# Reading a nanobody interface on an archaeal PadR protein

The target is an archaeal protein containing the N-terminal domain of a PadR transcription regulator, and the sequence used here may be just one domain of it. The binder is a nanobody. Every structure and outcome below comes from computation, with nothing measured in the lab.

Target sequence: MKRGRPVSSQIRQNIIEILYFLGKSYGYDIYKVYMAVFPKITMRSVYYQLRKGVELEELKVERVIKEKGNYSWGSEAEKIYYKLGANAKPSGDKRIREYLEKIGKHGKD

Starting nanobody: QVQLQESGGGLVQAGGSLRLSCAASGTLFSLAVLGWYRQAPGKERELVASINTADYTVYADSVKGRFTISRDNAKNTVYLQMNSLKPEDTAVYYCAVLVVLLRGGLTVYDYWGQGTQVTVSS

In silico complex, binder last:
Amino acid sequence: MKRGRPVSSQIRQNIIEILYFLGKSYGYDIYKVYMAVFPKITMRSVYYQLRKGVELEELKVERVIKEKGNYSWGSEAEKIYYKLGANAKPSGDKRIREYLEKIGKHGKD
Amino acid sequence: QVQLQESGGGLVQAGGSLRLSCAASGTLFSLAVLGWYRQAPGKERELVASINTADYTVYADSVKGRFTISRDNAKNTVYLQMNSLKPEDTAVYYCAVLVVLLRGGLTVYDYWGQGTQVTVSS
């Protein structure tokens, strides 16, 4: 049953779409955007798909960018940032675009 | 703020080409996801092409393979090269800022140019 699991993943594609608009980000930030736009998933699923995306070259790890101040929760103080890799195929998902437009209009006001 | 100036529209025969340009003011250009929308009479505006801060591009299916979006951050300019034009491409084309990403946050501007008319005759 685990054998028929597809190589492509809708969760991973949704992460690709998020990063198309964000440029680069770290896992928890990606998770927050994901939870605002798409059906609920777990943080663990996000990290699994980020790792898988790097293996497939759909994502690329950017160097750790660290601002000072370890958040009580956060481990890596050195948040691992991800960006699109050479095999990413973003489609410009309108759900993310629409969400970002809504927050932008609110932030403009 | 950002101001957008479009140019390059006009009348062209089917099969021809046009290159639209959009000059943007402001220092946020390289942090923006930029795009071209079009609106034909009686239709809603539709996204034609967009380009993100890392130069990944997205195209509407109807223009894929014929249109190319690009940007020149040194000139604060985004382009739309339109080849193999069809009468169905007739519309007012708008340059737009879709998203501007500031440090650690999402800031979206709803900025549009005045539009430039593209008319493709058969």
């Amino acid at each position: 049953m685990k054998r028929g699991r597809p190589v492509s993943s809708q969760i991973r594609q949704n992460i690709i779409e998020i990063l198309y608009f964000l440029g680069k980000s770290y896992g928890y930030d990606i998770y927050k955007v994901y939870m605002a736009v798409f059906p609920k998933i777990t943080m663990r699923s996000v990290y699994y798909q980020l790792r898988k995306g790097v293996e497939l070259e759909e994502l690329k790890v950017e160097r750790v960018i660290k601002e000072k101040g370890n958040y009580s929760w956060g481990s890596e103080a050195e948040k691992i940032y991800y960006k699109l890799g050479a095999n990413a195929k973003p489609s410009g998902d309108k759900r993310i675009r629409e969400y970002l437009e809504k927050i932008g209009k609110h932030g403009k006001d | 703020q950002v101001q957008l100036q479009e140019s390059g529209g006009g009348l062209v025969q089917a099969g021809g080409s046009l290159r639209l340009s959009c000059a943007a003011s402001g220092t946020l250009f390289s942090l923006a996801v930029l795009g071209w929308y079009r609106q034909a009479p009686g239709k809603e505006r539709e996204l034609v092409a967009s380009i993100n801060t890392a130069d990944y591009t997205v195209y509407a299916d109807s223009v894929k393979g014929r249109f190319t979006i690009s940007r020149d951050n040194a000139k604060n300019t985004v382009y739309l090269q339109m080849n193999s034009l069809k009468p169905e491409d007739t519309a007012v084309y708008y340059c737009a800022v879709l998203v501007v990403l500031l440090r650690g946050g999402l800031t979206v501007y709803d900025y549009w140019g005045q539009g430039t008319q593209v008319t493709v005759s058969s």

Residues are numbered sequentially along each chain, without an antibody numbering scheme. The site spans a helix bearing the target's Tyr20, Phe21 and Leu22, a stretch from Leu84 to Gly92, and the region from Arg97 onward. At the start, the nanobody's CDR2 gathers around target Tyr20, its CDR1 meets Phe21, and its CDR3 reaches Leu22, Arg97, Leu100 and Gly104. A script chooses the changes, and each mutant is built from and compared with the working design, the best so far.

1. Thr57Ala has a negative predicted effect. In CDR2, Thr57 only brushes target Tyr20, yet with alanine the complex can no longer be modelled with confidence. Such a faint contact does not explain the loss. The threonine may help shape its own loop.

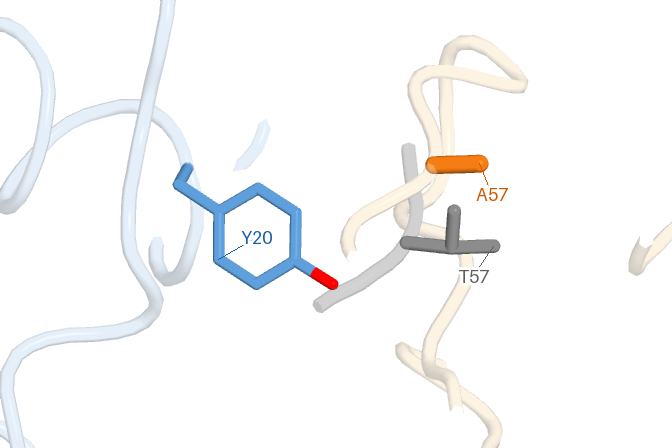
Thr57Ala beside target Tyr20, with the old side chain in gray, the new one in orange and the target's residues in blue. Dashes in these pictures mark polar contacts in a single prediction; the text follows the consensus of the predictions, so the two can differ.

2. For Asn52Trp + Leu106Val, the predicted effect is strongly negative. Asn52 in CDR2 lies against target Tyr20 and hydrogen bonds to its backbone, while Leu106 in CDR3 touches target Leu22 and Leu100. The mutant has no reliable placement. A bulky ring may not fit where the small amide does, and valine has less reach than leucine, so either change could be responsible.

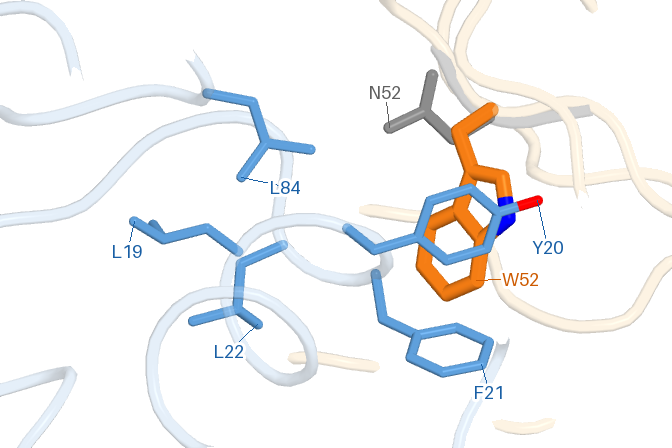
Asn52Trp with target Tyr20, Phe21, Leu22 and Leu84.

3. Leu101Phe comes out negative in the prediction. This CDR3 leucine rests against target Leu22, and with phenylalanine the binding arrangement becomes uncertain. Both side chains are hydrophobic, which suggests that the size or flat shape of the ring is the difficulty.

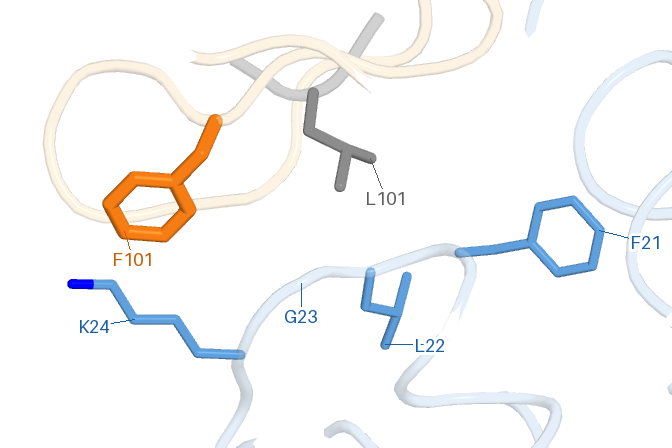
Leu101Phe near target Phe21, Leu22, Gly23 and Lys24.

4. Thr57Val has a large negative predicted effect. Valine keeps threonine's branched shape but replaces the hydroxyl with a methyl, and the model cannot settle on a complex. Alanine lacks that hydroxyl too, so the polar group may matter, although the light touch on target Tyr20 does not show how.

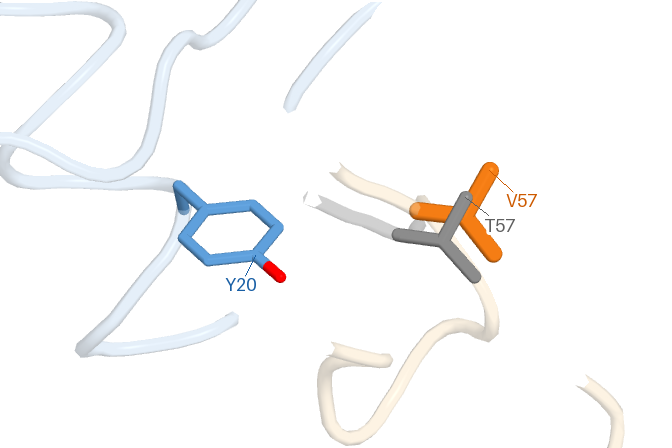
Thr57Val next to target Tyr20.

5. With Ser50Ile + Tyr56His, the predicted effect is negative. Both positions are in CDR2. Ser50 hydrogen bonds to target Tyr20, and Tyr56 covers target Tyr20, Leu84 and Pro90 while bonding to the backbone of Leu84 and Gly85. The mutant cannot be placed dependably. Isoleucine removes a hydroxyl and histidine offers a smaller ring, but their effects cannot be separated.

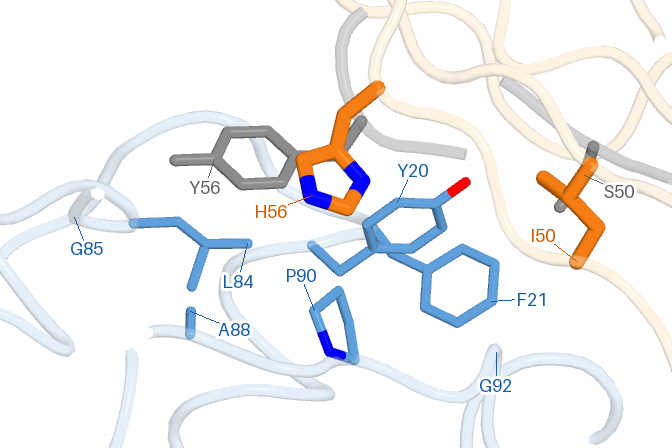
Ser50Ile + Tyr56His among target Tyr20, Leu84, Gly85 and Pro90.

6. The predicted effect of Asn52Ile + Val99Trp is sharply negative. Isoleucine has no side-chain group to keep Asn52's hydrogen bond to the backbone of target Tyr20. Tryptophan adds considerable bulk in CDR3, where Val99 only grazes target Phe21 and Leu100. No trustworthy complex emerges, and either change may be the cause.

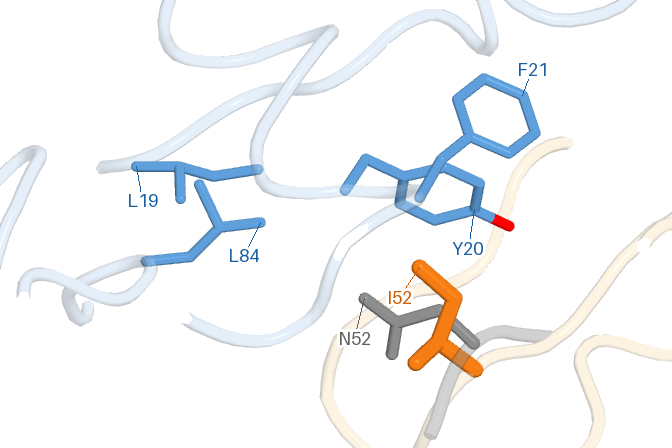
Asn52Ile with target Leu19, Tyr20, Phe21 and Leu84.

7. Tyr111Trp is essentially neutral in the prediction. Neither ring makes lasting contact with the target from this position at the end of CDR3, which probably explains the indifference. The starting nanobody remains the working design.

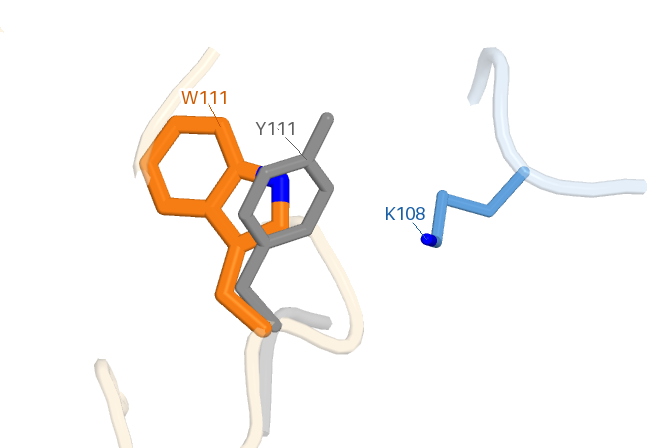
Tyr111Trp with target Lys108.

8. For Val108Trp, the predicted effect is about neutral, and the change is not kept. This CDR3 valine sits against target Leu100 and Gly104, whereas tryptophan only skims Gly104. The larger side chain yields no extra packing, and the contacts do not say why losing the old fit costs so little.

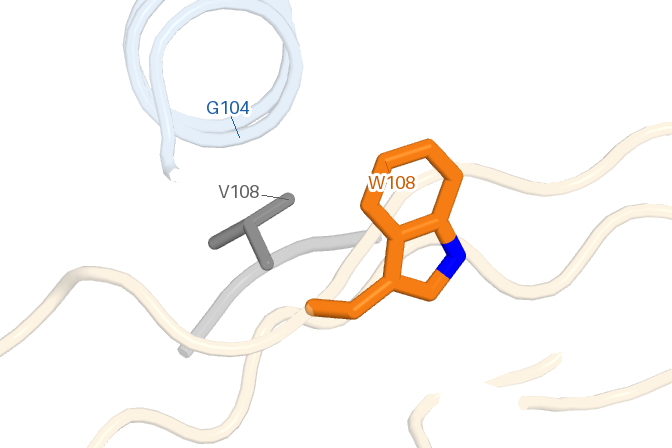
Val108Trp beside target Gly104.

9. Thr53Ser has a positive predicted effect and becomes the working design. In CDR2, Thr53 just reaches target Gly23, while serine has no persistent partner. The nanobody, however, settles into a different position. Its Leu98 now meets target Leu100, its Val108 forms a backbone-to-backbone hydrogen bond with target Lys105, and its Tyr109 leans on that lysine. Its Leu106 lets go of target Leu100. Removing a methyl may allow a better seating of CDR3, so the benefit appears indirect.

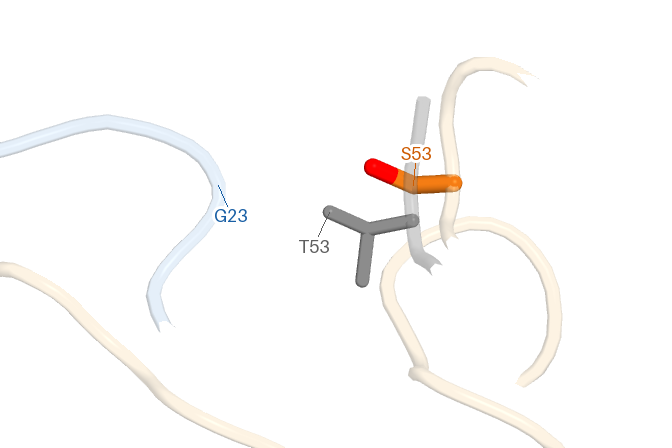
Thr53Ser near target Gly23.

10. The predicted effect of Tyr56Trp is positive, and the change is carried forward. In the working design, the CDR2 tyrosine contacts target Tyr20 and Leu84 and hydrogen bonds to the Gly85 backbone. Tryptophan gives up that bond but spreads over target Tyr20, Leu84, Gly85, Ala86, Ala88 and Pro90, with a backbone hydrogen bond to Tyr20. A broad ring plausibly suits this patch of small and nonpolar residues. Elsewhere, binder Leu102 gains contact with target Ser25, and binder Tyr37 stops packing against target Arg97.

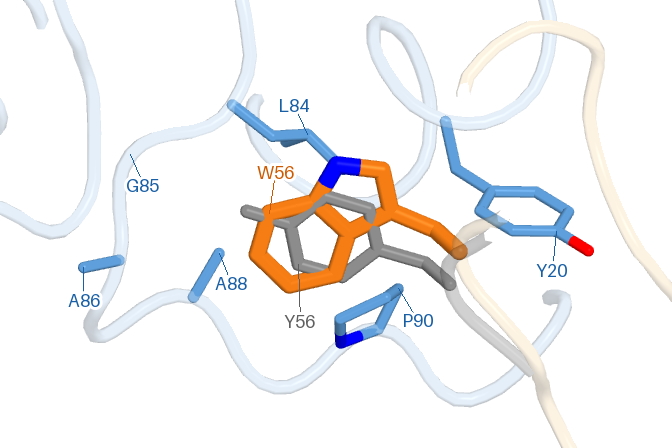
Tyr56Trp with target Tyr20, Leu84, Gly85, Ala86, Ala88 and Pro90.

11. Tyr111Trp, made on the updated working design, has a strongly negative predicted effect. Tyr111 now rests on target Gly107, a contact that tryptophan does not keep, and the nanobody moves. Binder Val99 and Leu106 pick up target Leu100 and Leu22, respectively. But framework Tyr37 loses its hydrogen bond to target Arg97, binder Leu98 leaves target Leu100, and binder Val100 leaves target Leu22. The same change was neutral in mutant 7, so it seems to become costly once the position joins the interface.

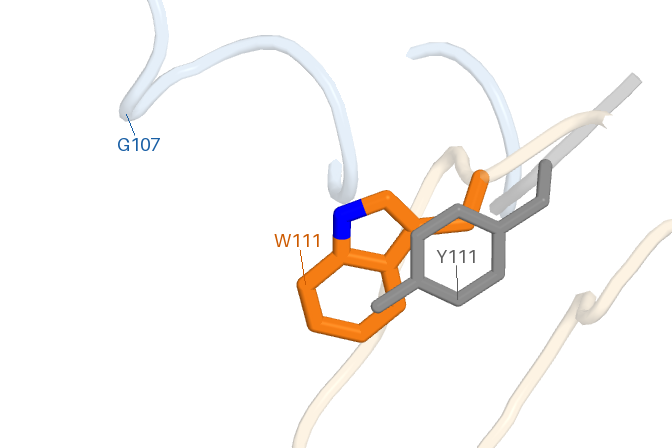
Tyr111Trp beside target Gly107.

12. Leu98Met + Val100Ile gives a positive predicted effect, and both CDR3 changes enter the working design. Leu98 touches target Phe21, Arg97 and Leu100, while methionine lies along Arg97, Leu100 and Glu101. At binder position 100, valine contacts target Leu22 and isoleucine contacts Phe21 instead. The pair may divide the surface well, with flexible methionine following the helix and isoleucine taking over the aromatic ring, but neither can be credited alone. The gain comes despite binder Val58 losing target Gly92 and binder Leu102 losing target Ser25.

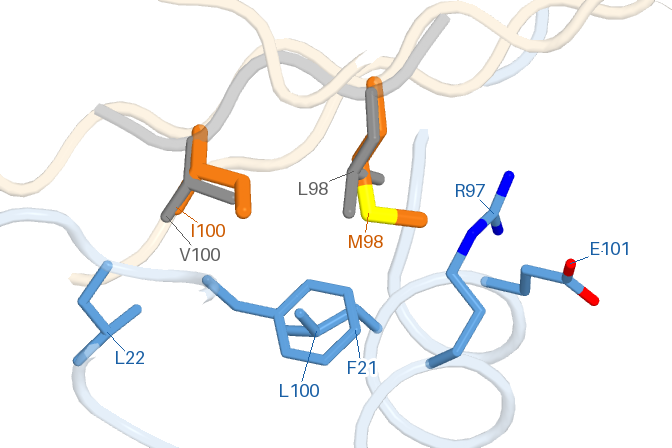
Leu98Met + Val100Ile with target Phe21, Leu22, Arg97, Leu100 and Glu101.

13. For Asn52Leu + Ser53His, the predicted effect is heavily negative. Leucine cannot supply Asn52's hydrogen bond to the backbone of target Tyr20, and histidine puts a ring where Ser53 sits at the edge of target Gly23. The resulting complex is too uncertain to interpret. Every replacement of Asn52 so far has fared badly, which points to its amide, though each came with another change.

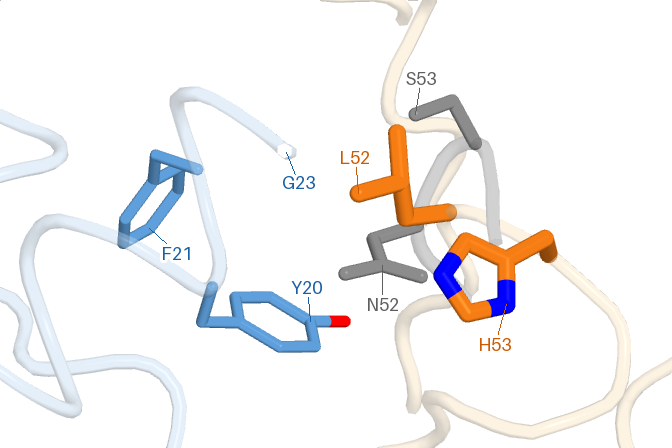
Asn52Leu + Ser53His near target Tyr20, Phe21 and Gly23.

14. Ser53Thr + Ala54Ile is negative in its predicted effect. In CDR2, Ser53 lightly touches target Gly23, and threonine brushes Leu22 as well. Ala54 has no regular contact, and isoleucine only grazes target Gly23 and Lys83. Binder Ile100 gains target Leu22, but binder Trp56 slips off target Ala86. Extra bulk seems to earn little here, consistent with mutant 9, although this pair does not isolate either change.

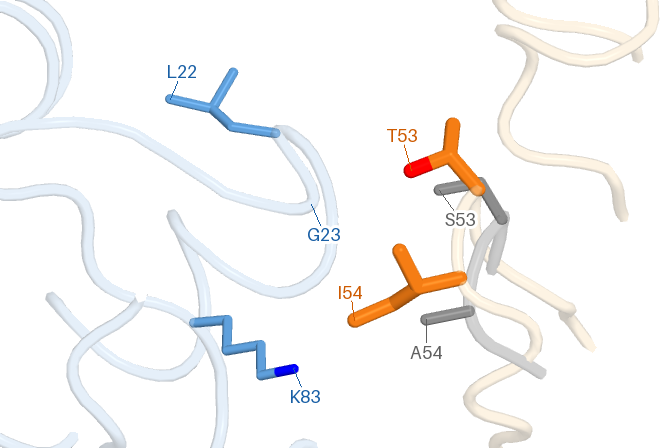
Ser53Thr + Ala54Ile with target Leu22, Gly23 and Lys83.

15. Ile100Gln carries a large negative predicted effect. The CDR3 isoleucine lies against target Phe21, whereas glutamine contacts Leu22. Binder Met98 also loses target Glu101, and binder Val108 loses target Ile103 and Gly104. New contacts from binder Val58 to target Gly92 and binder Tyr109 to target Lys108 do not compensate. A polar amide is probably a poor match for this oily patch.

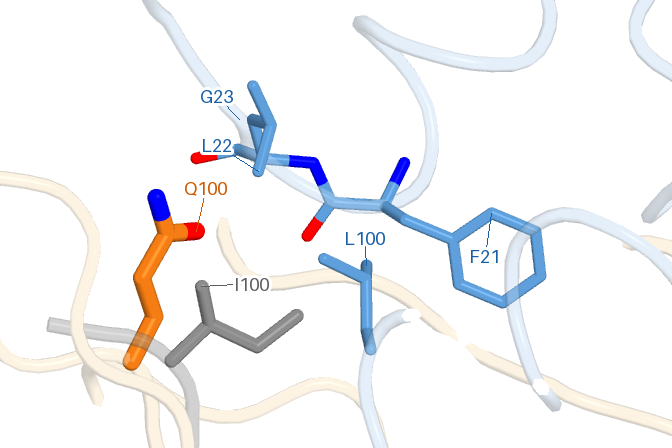
Ile100Gln among target Phe21, Leu22, Gly23 and Leu100.

16. The predicted effect of Val108Phe is negative. This CDR3 valine nestles against target Leu100, Ile103 and Gly104. Phenylalanine keeps Leu100 and the backbone bond to Lys105, but trades Ile103 and Gly104 for Glu101. Binder Met98 loses target Leu100 and Glu101, as if displaced by the ring, and binder Trp56 loses target Ala86. That apparently outweighs new contacts from binder Val33 to target Tyr20 and from binder Ile100 to target Leu22 and Leu100. As in mutant 8, an aromatic side chain brings no advantage here.

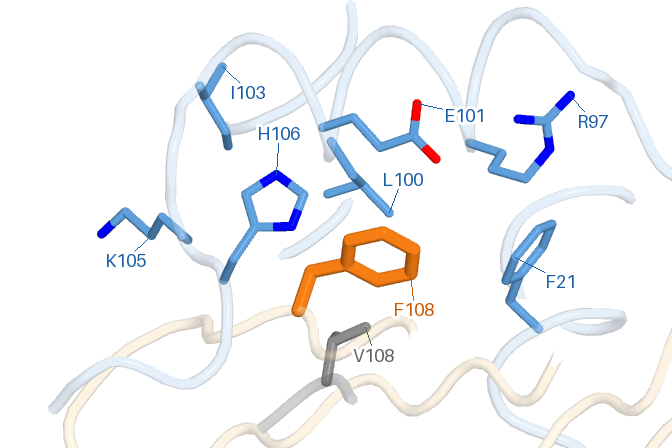
Val108Phe with target Arg97, Leu100, Glu101, Ile103 and Lys105.

The best design overall is mutant 12, which carries Thr53Ser + Tyr56Trp + Leu98Met + Val100Ile. It is predicted to be far better than the starting nanobody, and its interface is modelled with confidence.

Final nanobody: QVQLQESGGGLVQAGGSLRLSCAASGTLFSLAVLGWYRQAPGKERELVASINSADWTVYADSVKGRFTISRDNAKNTVYLQMNSLKPEDTAVYYCAVMVILLRGGLTVYDYWGQGTQVTVSS

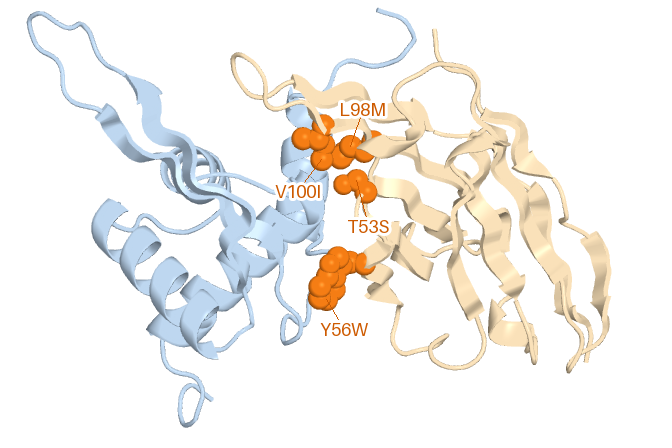
The whole final complex, with the target in pale blue, the binder in pale orange and the side chains that differ from the start as orange spheres.

So what does this target want? Around its Tyr20, the predictions favor small hydrogen-bonding side chains, as in binder Ser50 and Asn52, with Val58 alongside. They favor a broad aromatic, binder Trp56, across the target's stretch from Leu84 to Pro90. Nearby, they prefer serine at binder position 53 and threonine at 57, though neither makes much direct contact.

On the other side of the site, the predictions favor aliphatic side chains. Binder Val33 and Ile100 meet target Phe21, Met98 follows the helix from target Arg97 to Glu101, and a compact Val108 fits against target Leu100, Ile103 and Gly104. Polar contacts complete the modelled interface: binder Tyr37 hydrogen bonds to target Arg97, and binder Asp110 forms a salt bridge with it, despite sitting near the like-charged target Glu101. Binder Val108 and Asp110 also bond to the backbone of target Lys105.

The predictions argue against removing the hydroxyl at binder position 57, putting polar glutamine at 100, placing phenylalanine at 101 or 108, or enlarging Tyr111 once it rests on target Gly107. Hydrophobic replacements for Asn52 and extra bulk at 53 and 54 also look unfavorable, although that evidence comes only from paired changes.